Designing a nanobody against competence protein ComFB

The target is competence protein ComFB from Gammaproteobacteria.

Target sequence: MVLRDTFMFEYEPTFSTDDLLNVSEVIVLSEIERLRQENHPDLPQTDIGLQDVAAIALNNMPPKYICSPIDKASPGEELRKEMDDLRRYARRQILKAIKRVKAHPHD

Starting design, a nanobody, with residues numbered sequentially along the chain: QVQLAESGGGLVQPGGSLRLSCSASGGIFNLLIMGWYRQAPGKQRELVASIFTVKGNFTNYADSVKGRFTISRDNVEKRVYLEMNNLKPEDTAVYYCNAWTFGDDYWGQGTQVTVSS

Every structure and every binding outcome described here is computed; none has been measured.

1. The first mutant carries two substitutions in the third binding loop (CDR3), Trp100Tyr and Phe102Glu. In the starting design, Trp100 lies against the target's Arg80 and Met83. Phe102 rests on the target's Ile27, Met83 and Arg87, and its backbone hydrogen-bonds to Arg87. The mutant is a poorer predicted binder, so the starting design remains the best design so far. The model does not settle on a reliable placement for this mutant, so no new contacts can be read. A likely reason is that charged Glu is a poor replacement for a ring beside greasy Ile27 and Met83, but the two substitutions cannot be separated.

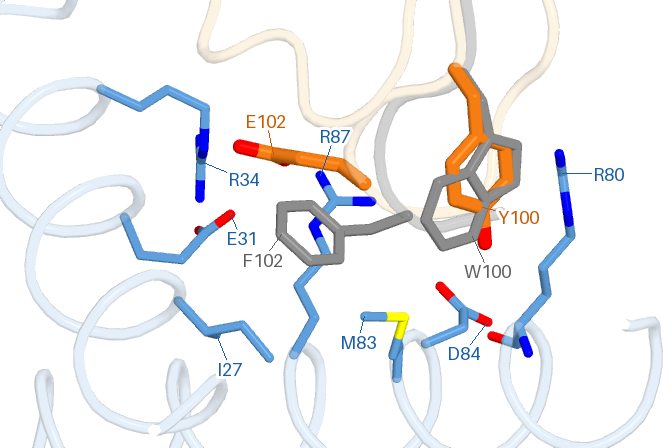
Trp100Tyr and Phe102Glu laid onto the earlier design's pose, with old side chains in gray, new ones in orange and target residues including Ile27, Arg80, Met83 and Arg87 in blue. Throughout, dashed lines are the polar contacts of just the one model drawn; some don't hold up in repeat predictions, and the text doesn't count them.

2. The next mutant has one substitution in CDR2, Phe58Tyr. Phe58 sits over the target's Asp19, Pro69 and Lys72, making purely nonpolar use of its ring. Predicted binding is improved, and Phe58Tyr is carried forward in the best design so far. Tyr58 still covers Pro69 and Lys72, and its side chain now hydrogen-bonds to the backbone of the target's Asp18. Elsewhere, the binder's Ile28 gains contact with Arg34 while Phe29 loses Gln37. The probable benefit is that tyrosine keeps the aromatic ring and adds a polar group, which suits a site where greasy and polar surfaces meet.

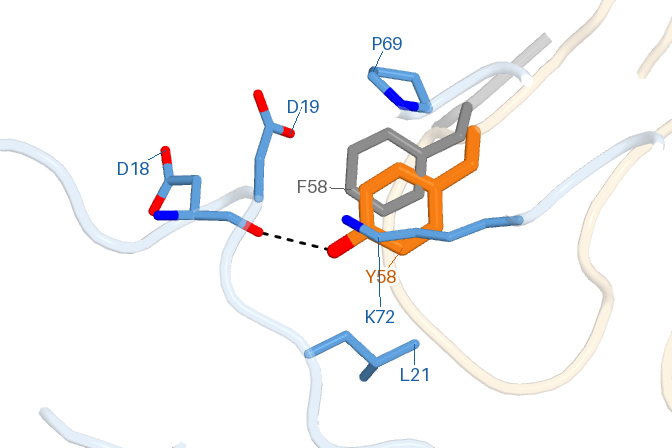
Phe58Tyr beside the target's Asp18, Asp19, Leu21, Pro69 and Lys72.

3. This mutant combines Phe29Ser in CDR1 with Tyr58Phe in CDR2. Phe29 has no lasting contact with the target in the best design so far, whereas Tyr58 has the Asp18 hydrogen bond and its packing against Pro69 and Lys72. The mutant comes out behind in the prediction and is set aside. Ser29 does gain a hydrogen bond to the target's Gln37. Phe58, however, moves to a different patch, Asp19, Leu20, Leu21, Ile66, Cys67 and Ser68, as the whole pose shifts, and the binder's Ser50 loses its hydrogen bond to the backbone of Ala73. Phenylalanine cannot replace tyrosine's polar link, which may explain part of the loss, though Phe29Ser could also contribute.

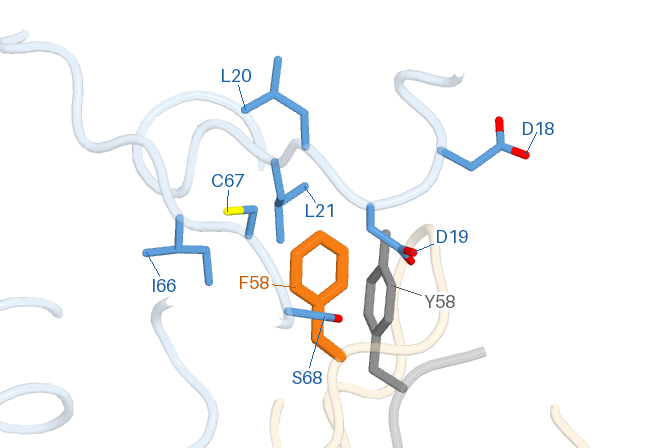
Tyr58Phe, with target residues Asp18, Asp19, Leu20, Leu21, Ile66, Cys67 and Ser68.

4. Here the single substitution is Ile28His, in CDR1. Ile28 leans on the target's Arg34. Predicted binding is essentially unchanged, and the best design so far keeps Ile28. His28 turns to the target's Glu38 instead. One modest contact appears to be exchanged for another, which suggests that this position does not depend strongly on a greasy side chain.

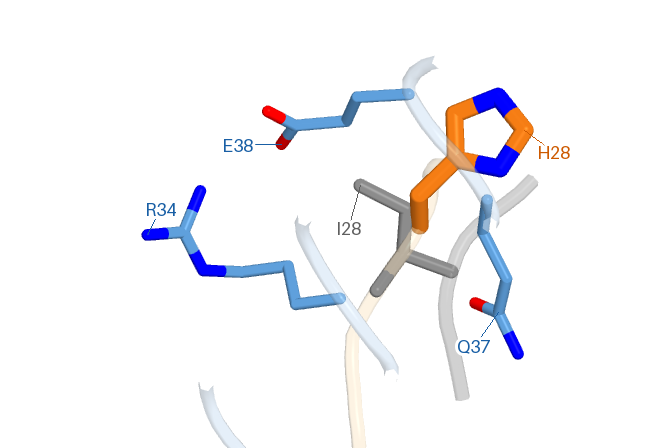
Ile28His near the target's Arg34, Gln37 and Glu38.

5. Two aromatic residues are replaced by aliphatic ones, Tyr58Val in CDR2 and Phe102Leu in CDR3. Tyr58 bonds to the Asp18 backbone and covers Pro69 and Lys72; Phe102 touches Ile27 and Arg87, with its backbone also hydrogen-bonded to Arg87. This mutant is a poorer predicted binder, and the best design so far stands. Val58 meets the target's Ile66 and Ser68, while Leu102 retains only its packing against Arg87. The pose shifts again, and Ser50 loses its bond to the Ala73 backbone. Both new side chains are greasy but lack a ring, and valine cannot form a side-chain hydrogen bond. Either change could be responsible.

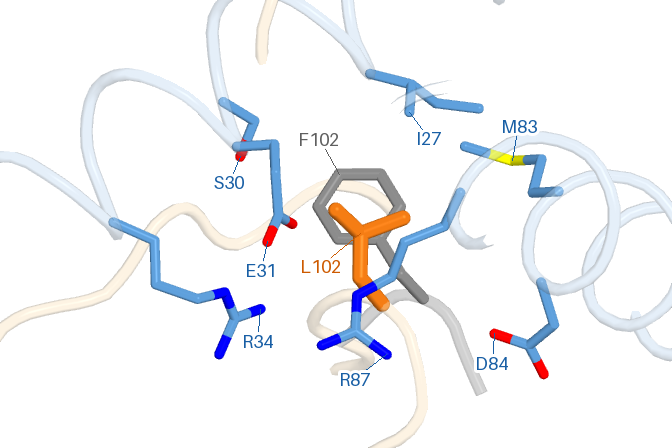
Phe102Leu, with target residues including Ile27, Ser30, Arg34, Met83 and Arg87.

6. Both substitutions in this mutant are in CDR2: Lys55Tyr and Tyr58Asn. Lys55 lies along the target's Leu21, and Tyr58 has the contacts already described with Asp18, Pro69 and Lys72. Predicted binding is reduced by a wide margin, so neither substitution is kept. The computed placement is too uncertain to show what the new residues touch. Asparagine is polar but much smaller than tyrosine and has no ring, so it probably cannot cover Pro69 and Lys72 as well. The contribution of Lys55Tyr remains unknown.

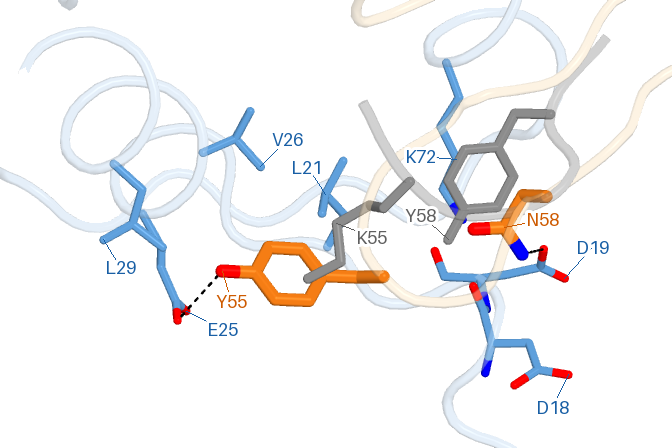
Lys55Tyr and Tyr58Asn near target residues including Asp18, Asp19, Leu21, Glu25 and Lys72.

7. The substitution Phe52Thr is also in CDR2. Phe52 spreads across the target's Leu21, Val26 and Lys72, a largely nonpolar patch. Without it, the mutant falls far behind in the prediction, and Phe52 stays. Thr52 reaches only Lys72, giving up both Leu21 and Val26. Threonine is smaller and more polar, so it likely leaves greasy target surface uncovered.

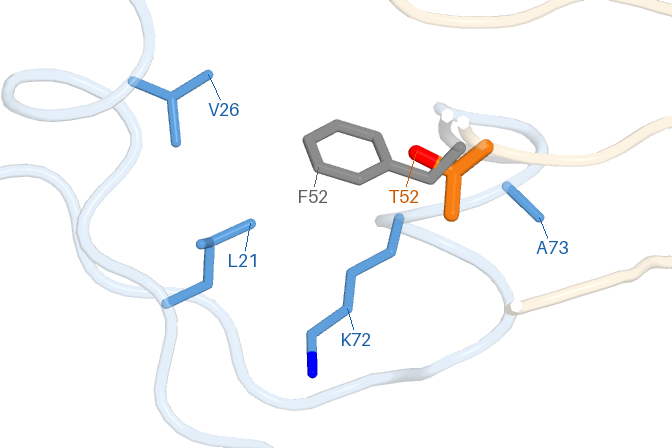
Phe52Thr beside the target's Leu21, Val26, Lys72 and Ala73.

8. This mutant pairs Leu32Ala in CDR1 with Ser50Gly in CDR2. Leu32 has no lasting contact with the target, while the Ser50 side chain hydrogen-bonds to the backbone of Ala73. The mutant is a better predicted binder, and both substitutions join the best design so far. Ala32 still touches nothing, and Gly50 only grazes Ala73. New links appear elsewhere: Lys55 hydrogen-bonds to the backbone of Leu20, the backbone of Thr101 hydrogen-bonds to Arg34, and Asp104 forms a salt bridge with Arg34. Asn60 gives up Ser74. These added polar and charged links may outweigh the lost serine bond, but the improvement cannot be assigned to either substitution.

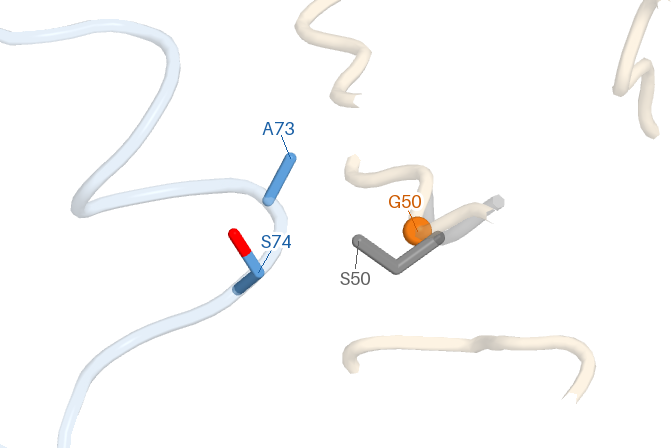
Ser50Gly, with the target's Ala73 and Ser74.

9. Position 52 is changed again, this time by Phe52Leu. In the best design so far, Phe52 covers the target's Leu21 and Lys72. The mutant comes out far behind in the prediction, so Phe52 is retained. Leu52 makes only glancing contact with Leu21, Val26 and Lys72. Nearby, Lys55 loses its bond to the Leu20 backbone, and Tyr58 exchanges Pro69 for Leu21. Leucine is greasy but smaller than phenylalanine and not aromatic, so greasiness alone seems insufficient here.

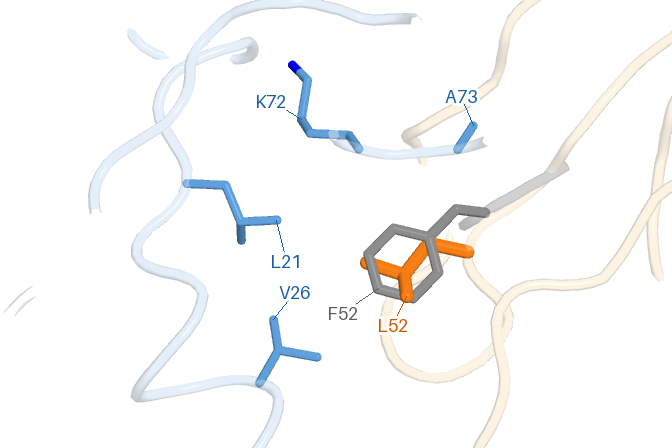
Phe52Leu beside the target's Leu21, Val26, Lys72 and Ala73.

10. Two CDR1 substitutions are made together, Ile28Thr and Ile33Met. Ile28 now rests on the target's Ser30 and Glu33, and Ile33 on Ala73 and Pro75. Predicted binding is reduced, and both isoleucines remain. Thr28 keeps only Glu33. Met33 reaches Lys72, Pro75 and Met83, and Lys55 gains a salt bridge with Glu25, but Phe52 loses Leu21. The contacts give no clear explanation, since some improve while others disappear; the weakened Phe52 contact is one possible cause.

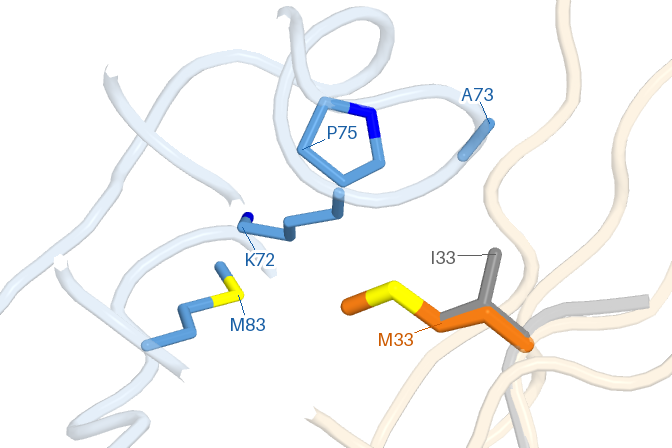
Ile33Met near the target's Lys72, Ala73, Pro75 and Met83.

11. Ile33Pro in CDR1 is combined with Val54Gly in CDR2. Ile33 nestles against the target's Ala73 and Pro75, and Val54 against Val26. The result is a much poorer predicted binder, leaving the best design so far as it was. Pro33 merely skims Lys72 and Ala73, and Gly54 has no lasting contact at all. Two greasy contacts are weakened or lost together, and glycine has no side chain with which to replace valine's. The share belonging to each substitution is unknown.

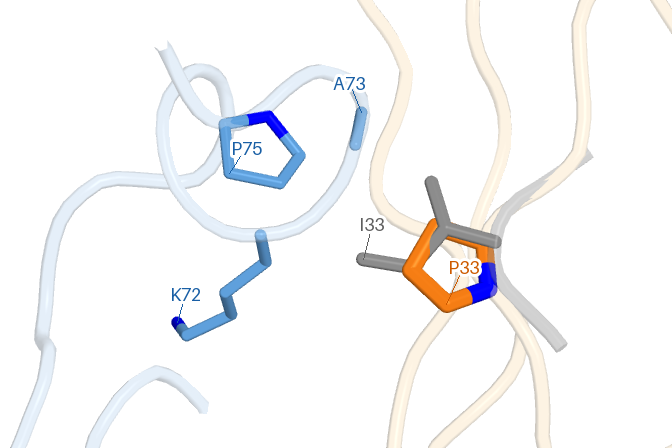
Ile33Pro beside the target's Lys72, Ala73 and Pro75.

12. This mutant carries Tyr58Leu in CDR2 and Phe102Arg in CDR3. Tyr58 bonds to the Asp18 backbone and covers Asp19, Pro69 and Lys72. Phe102 is surrounded by the target's Val26, Ile27, Ser30, Met83 and Arg87. Predicted binding is greatly reduced, and neither substitution is carried forward. No dependable placement emerges, so the new contacts are unknown. Arginine would bring positive charge to a greasy patch that already borders the target's Arg87, a plausible source of trouble, while leucine lacks tyrosine's ring and polar group.

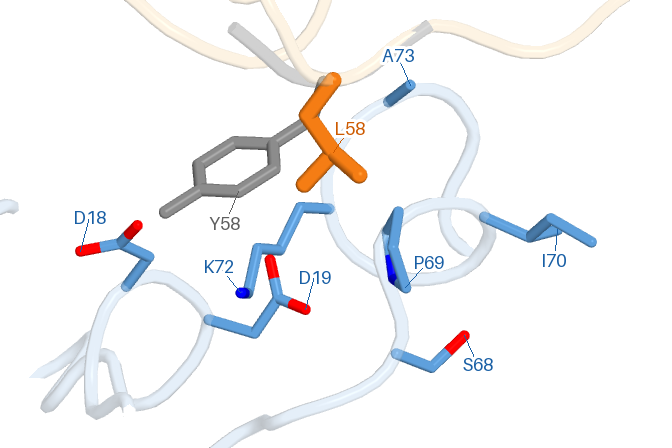
Tyr58Leu laid onto the earlier design's pose, with target residues including Asp18, Asp19, Pro69, Ile70 and Lys72.

13. The substitutions are Gly27Asn, at the start of the CDR1 region, and Phe102Tyr in CDR3. Gly27 makes a backbone hydrogen bond to the target's Gln37, and Phe102 fills the same patch as before, from Val26 to Arg87. The mutant comes out ahead in the prediction, and both substitutions enter the best design so far. Asn27 loses the Gln37 bond and just brushes Glu33. Tyr102 keeps all five packing contacts, and its backbone hydrogen-bonds to Arg87. Elsewhere, Val2 meets Gln37, Lys55 forms a salt bridge with Glu25, and Tyr58 hydrogen-bonds to Asp19. Tyrosine probably works here because it preserves the ring, but the gain cannot be divided between the two substitutions.

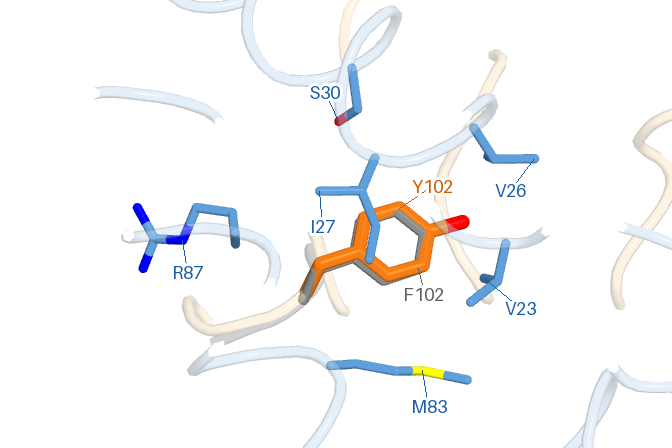
Phe102Tyr among the target's Val23, Val26, Ile27, Ser30, Met83 and Arg87.

14. Leu31Ala is a single substitution in CDR1. Leu31 contacts the target's Leu29 and Ser30. The mutant is a far poorer predicted binder, and Leu31 stays. The model offers no trustworthy placement from which to read Ala31's surroundings. Alanine is much smaller, so it likely cannot fill the space leucine occupies against Leu29.

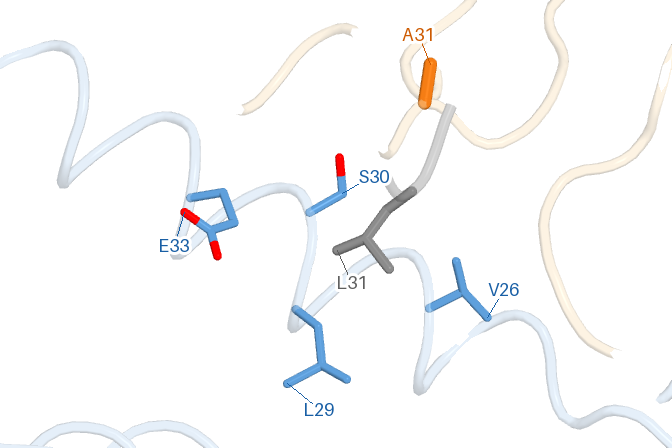
Leu31Ala laid onto the earlier design's pose, near the target's Val26, Leu29, Ser30 and Glu33.

15. Tyr102Leu tests position 102 by itself. Tyr102 packs against Val26, Ile27, Ser30, Met83 and Arg87, with its backbone bonded to Arg87. Predicted binding drops sharply, and Tyr102 is kept. Leu102 still touches Val26 and Ile27 and retains the backbone bond, but it loses its packing against Ser30, Met83 and Arg87. Val2 also loses Gln37, and Tyr58 its bond to Asp19. Leucine is greasy too, so the larger aromatic ring seems to be what matters.

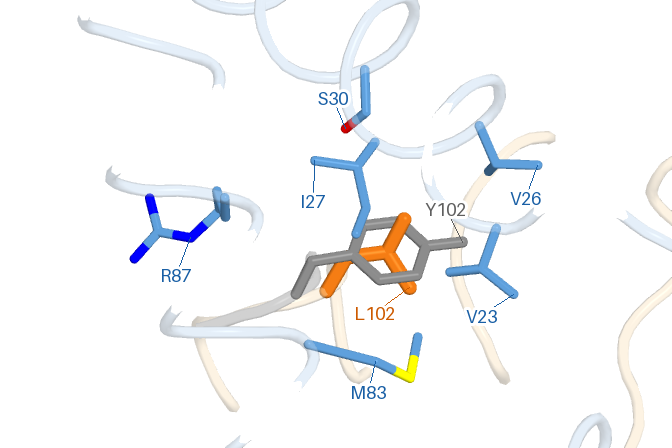
Tyr102Leu among the target's Val23, Val26, Ile27, Ser30, Met83 and Arg87.

16. Tyr58Leu and Tyr102Asn are introduced together. Tyr58 hydrogen-bonds to the target's Asp19 and Lys72 and packs against both, as well as Pro69; Tyr102 has the contacts just listed. The mutant falls far behind in the prediction, so both tyrosines remain. Its placement is unresolved, and the new contacts cannot be described. Both rings are gone, and small, polar asparagine is a weak match for Val26, Ile27 and Met83. Which loss matters more is not shown.

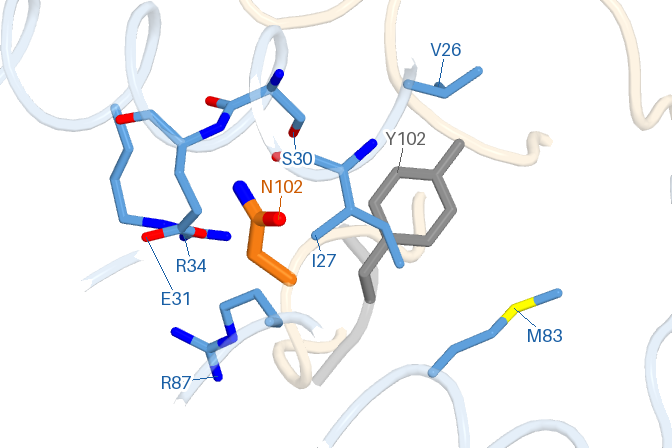
Tyr102Asn laid onto the earlier design's pose, with target residues including Val26, Ile27, Ser30, Met83 and Arg87.

17. In CDR3, the substitution is Gly103Leu. Gly103 passes close to the target's Asp84 and Arg87 with only slight contact. The mutant is a much poorer predicted binder, and the glycine stays. Again, the model gives no reliable arrangement. Leucine adds bulk where glycine has no side chain, so crowding is a reasonable, though unproven, explanation.

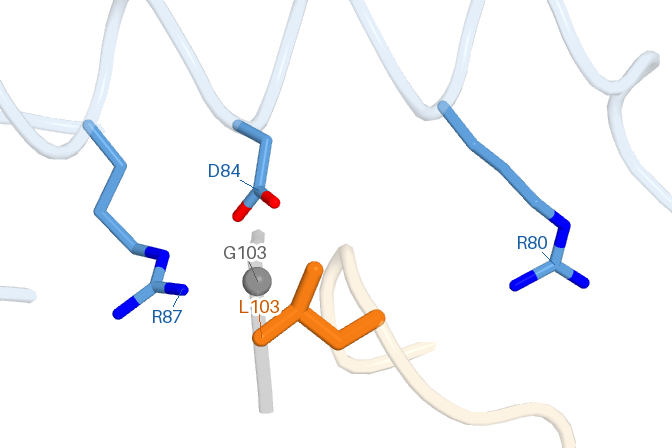
Gly103Leu near the target's Arg80, Asp84 and Arg87.

18. Gly50Asn returns a polar side chain to position 50 in CDR2. Gly50 only grazes the target's Ala73. The mutant comes out behind in the prediction, and Gly50 is retained. Asn50 actually gains hydrogen bonds, to the backbone of Ala73 and to Ser74. Meanwhile, Ile33 loses Ala73, and Lys55 exchanges its salt bridge with Glu25 for contacts with Leu20 and Leu21. The new bonds may cost more than they return by disturbing these neighbors.

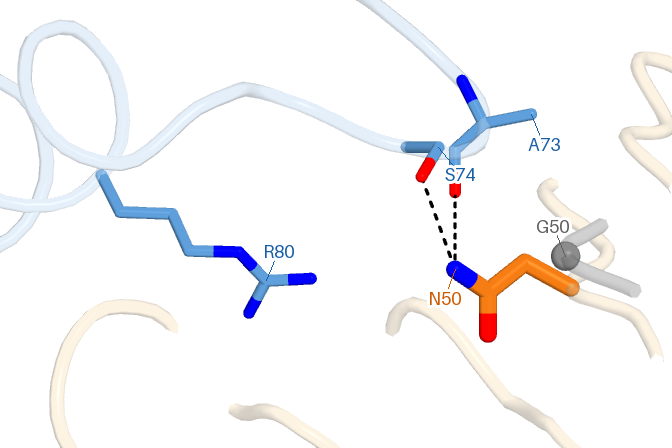
Gly50Asn beside the target's Ala73, Ser74 and Arg80.

19. Gly50Tyr in CDR2 is paired with Tyr102Asn in CDR3. Gly50 is still just within reach of Ala73, and Tyr102 still fills the patch between Val26 and Arg87. Predicted binding is heavily reduced, and the best design so far is unchanged. The mutant's position on the target is not resolved. Asparagine removes the ring at position 102, and tyrosine adds considerable bulk at position 50; either could contribute.

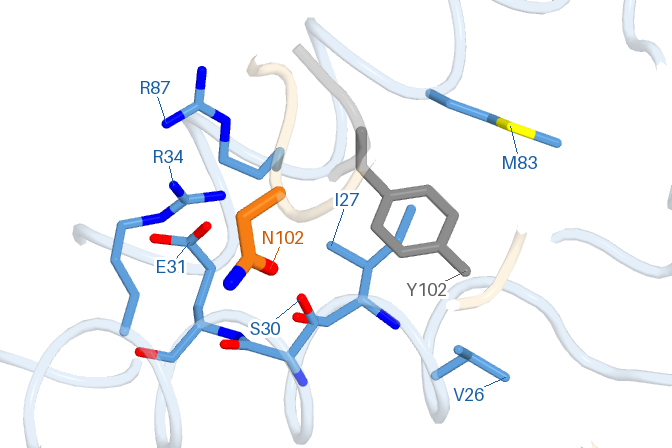
Tyr102Asn laid onto the earlier design's pose, with target residues including Val26, Ile27, Ser30, Met83 and Arg87.

The overall best is the mutant from paragraph 13. It differs from the starting design by Gly27Asn, Leu32Ala, Ser50Gly, Phe58Tyr and Phe102Tyr, and it is a far better predicted binder than that starting point.

Final design: QVQLAESGGGLVQPGGSLRLSCSASGNIFNLAIMGWYRQAPGKQRELVAGIFTVKGNYTNYADSVKGRFTISRDNVEKRVYLEMNNLKPEDTAVYYCNAWTYGDDYWGQGTQVTVSS

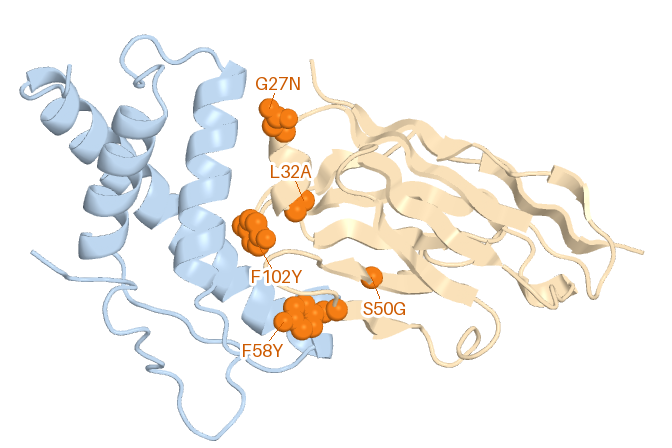
The whole final complex, with the target in pale blue, the binder in pale orange and the side chains that differ from the start as orange spheres.

What this target wants from a binder, as far as the predictions show, is a set of well-placed rings supported by smaller greasy and charged contacts. Position 52 has the clearest case: phenylalanine covers Leu21, Val26 and Lys72, and neither threonine nor leucine replaces it. Position 102 also favors an aromatic residue, against Val26, Ile27, Ser30, Met83 and Arg87. Leucine alone fails there in the prediction, and Glu, Arg and Asn appear only in poorer mutants that carried a second substitution. Whether tyrosine is better than phenylalanine at 102 remains open, because it arrived with Gly27Asn.

At position 58 the predictions favor tyrosine, which combines a ring over Pro69 and Lys72 with hydrogen bonds to the Asp18 and Asp19 region. Its advantage over phenylalanine was seen in isolation; Val, Leu and Asn were tried only in combination. Leu31 should keep its bulk against Leu29 and Ser30. Ile33 and Val54 look worth keeping as greasy contacts, as does Trp100 against Arg80 and Met83, though none of these was tested alone. Position 28 is more forgiving, at least toward histidine.

Small residues matter too. Glycine is favored at 103 over leucine, and at 50 over asparagine, even though asparagine gains hydrogen bonds. Charge appears useful where it meets its opposite: Lys55 with Glu25, and Asp104 with Arg34 and Arg87. The predictions therefore advise against trimming the rings, placing charged or small polar groups in the greasy patch around position 102, adding bulk at the glycines, or judging a substitution by its new hydrogen bonds alone.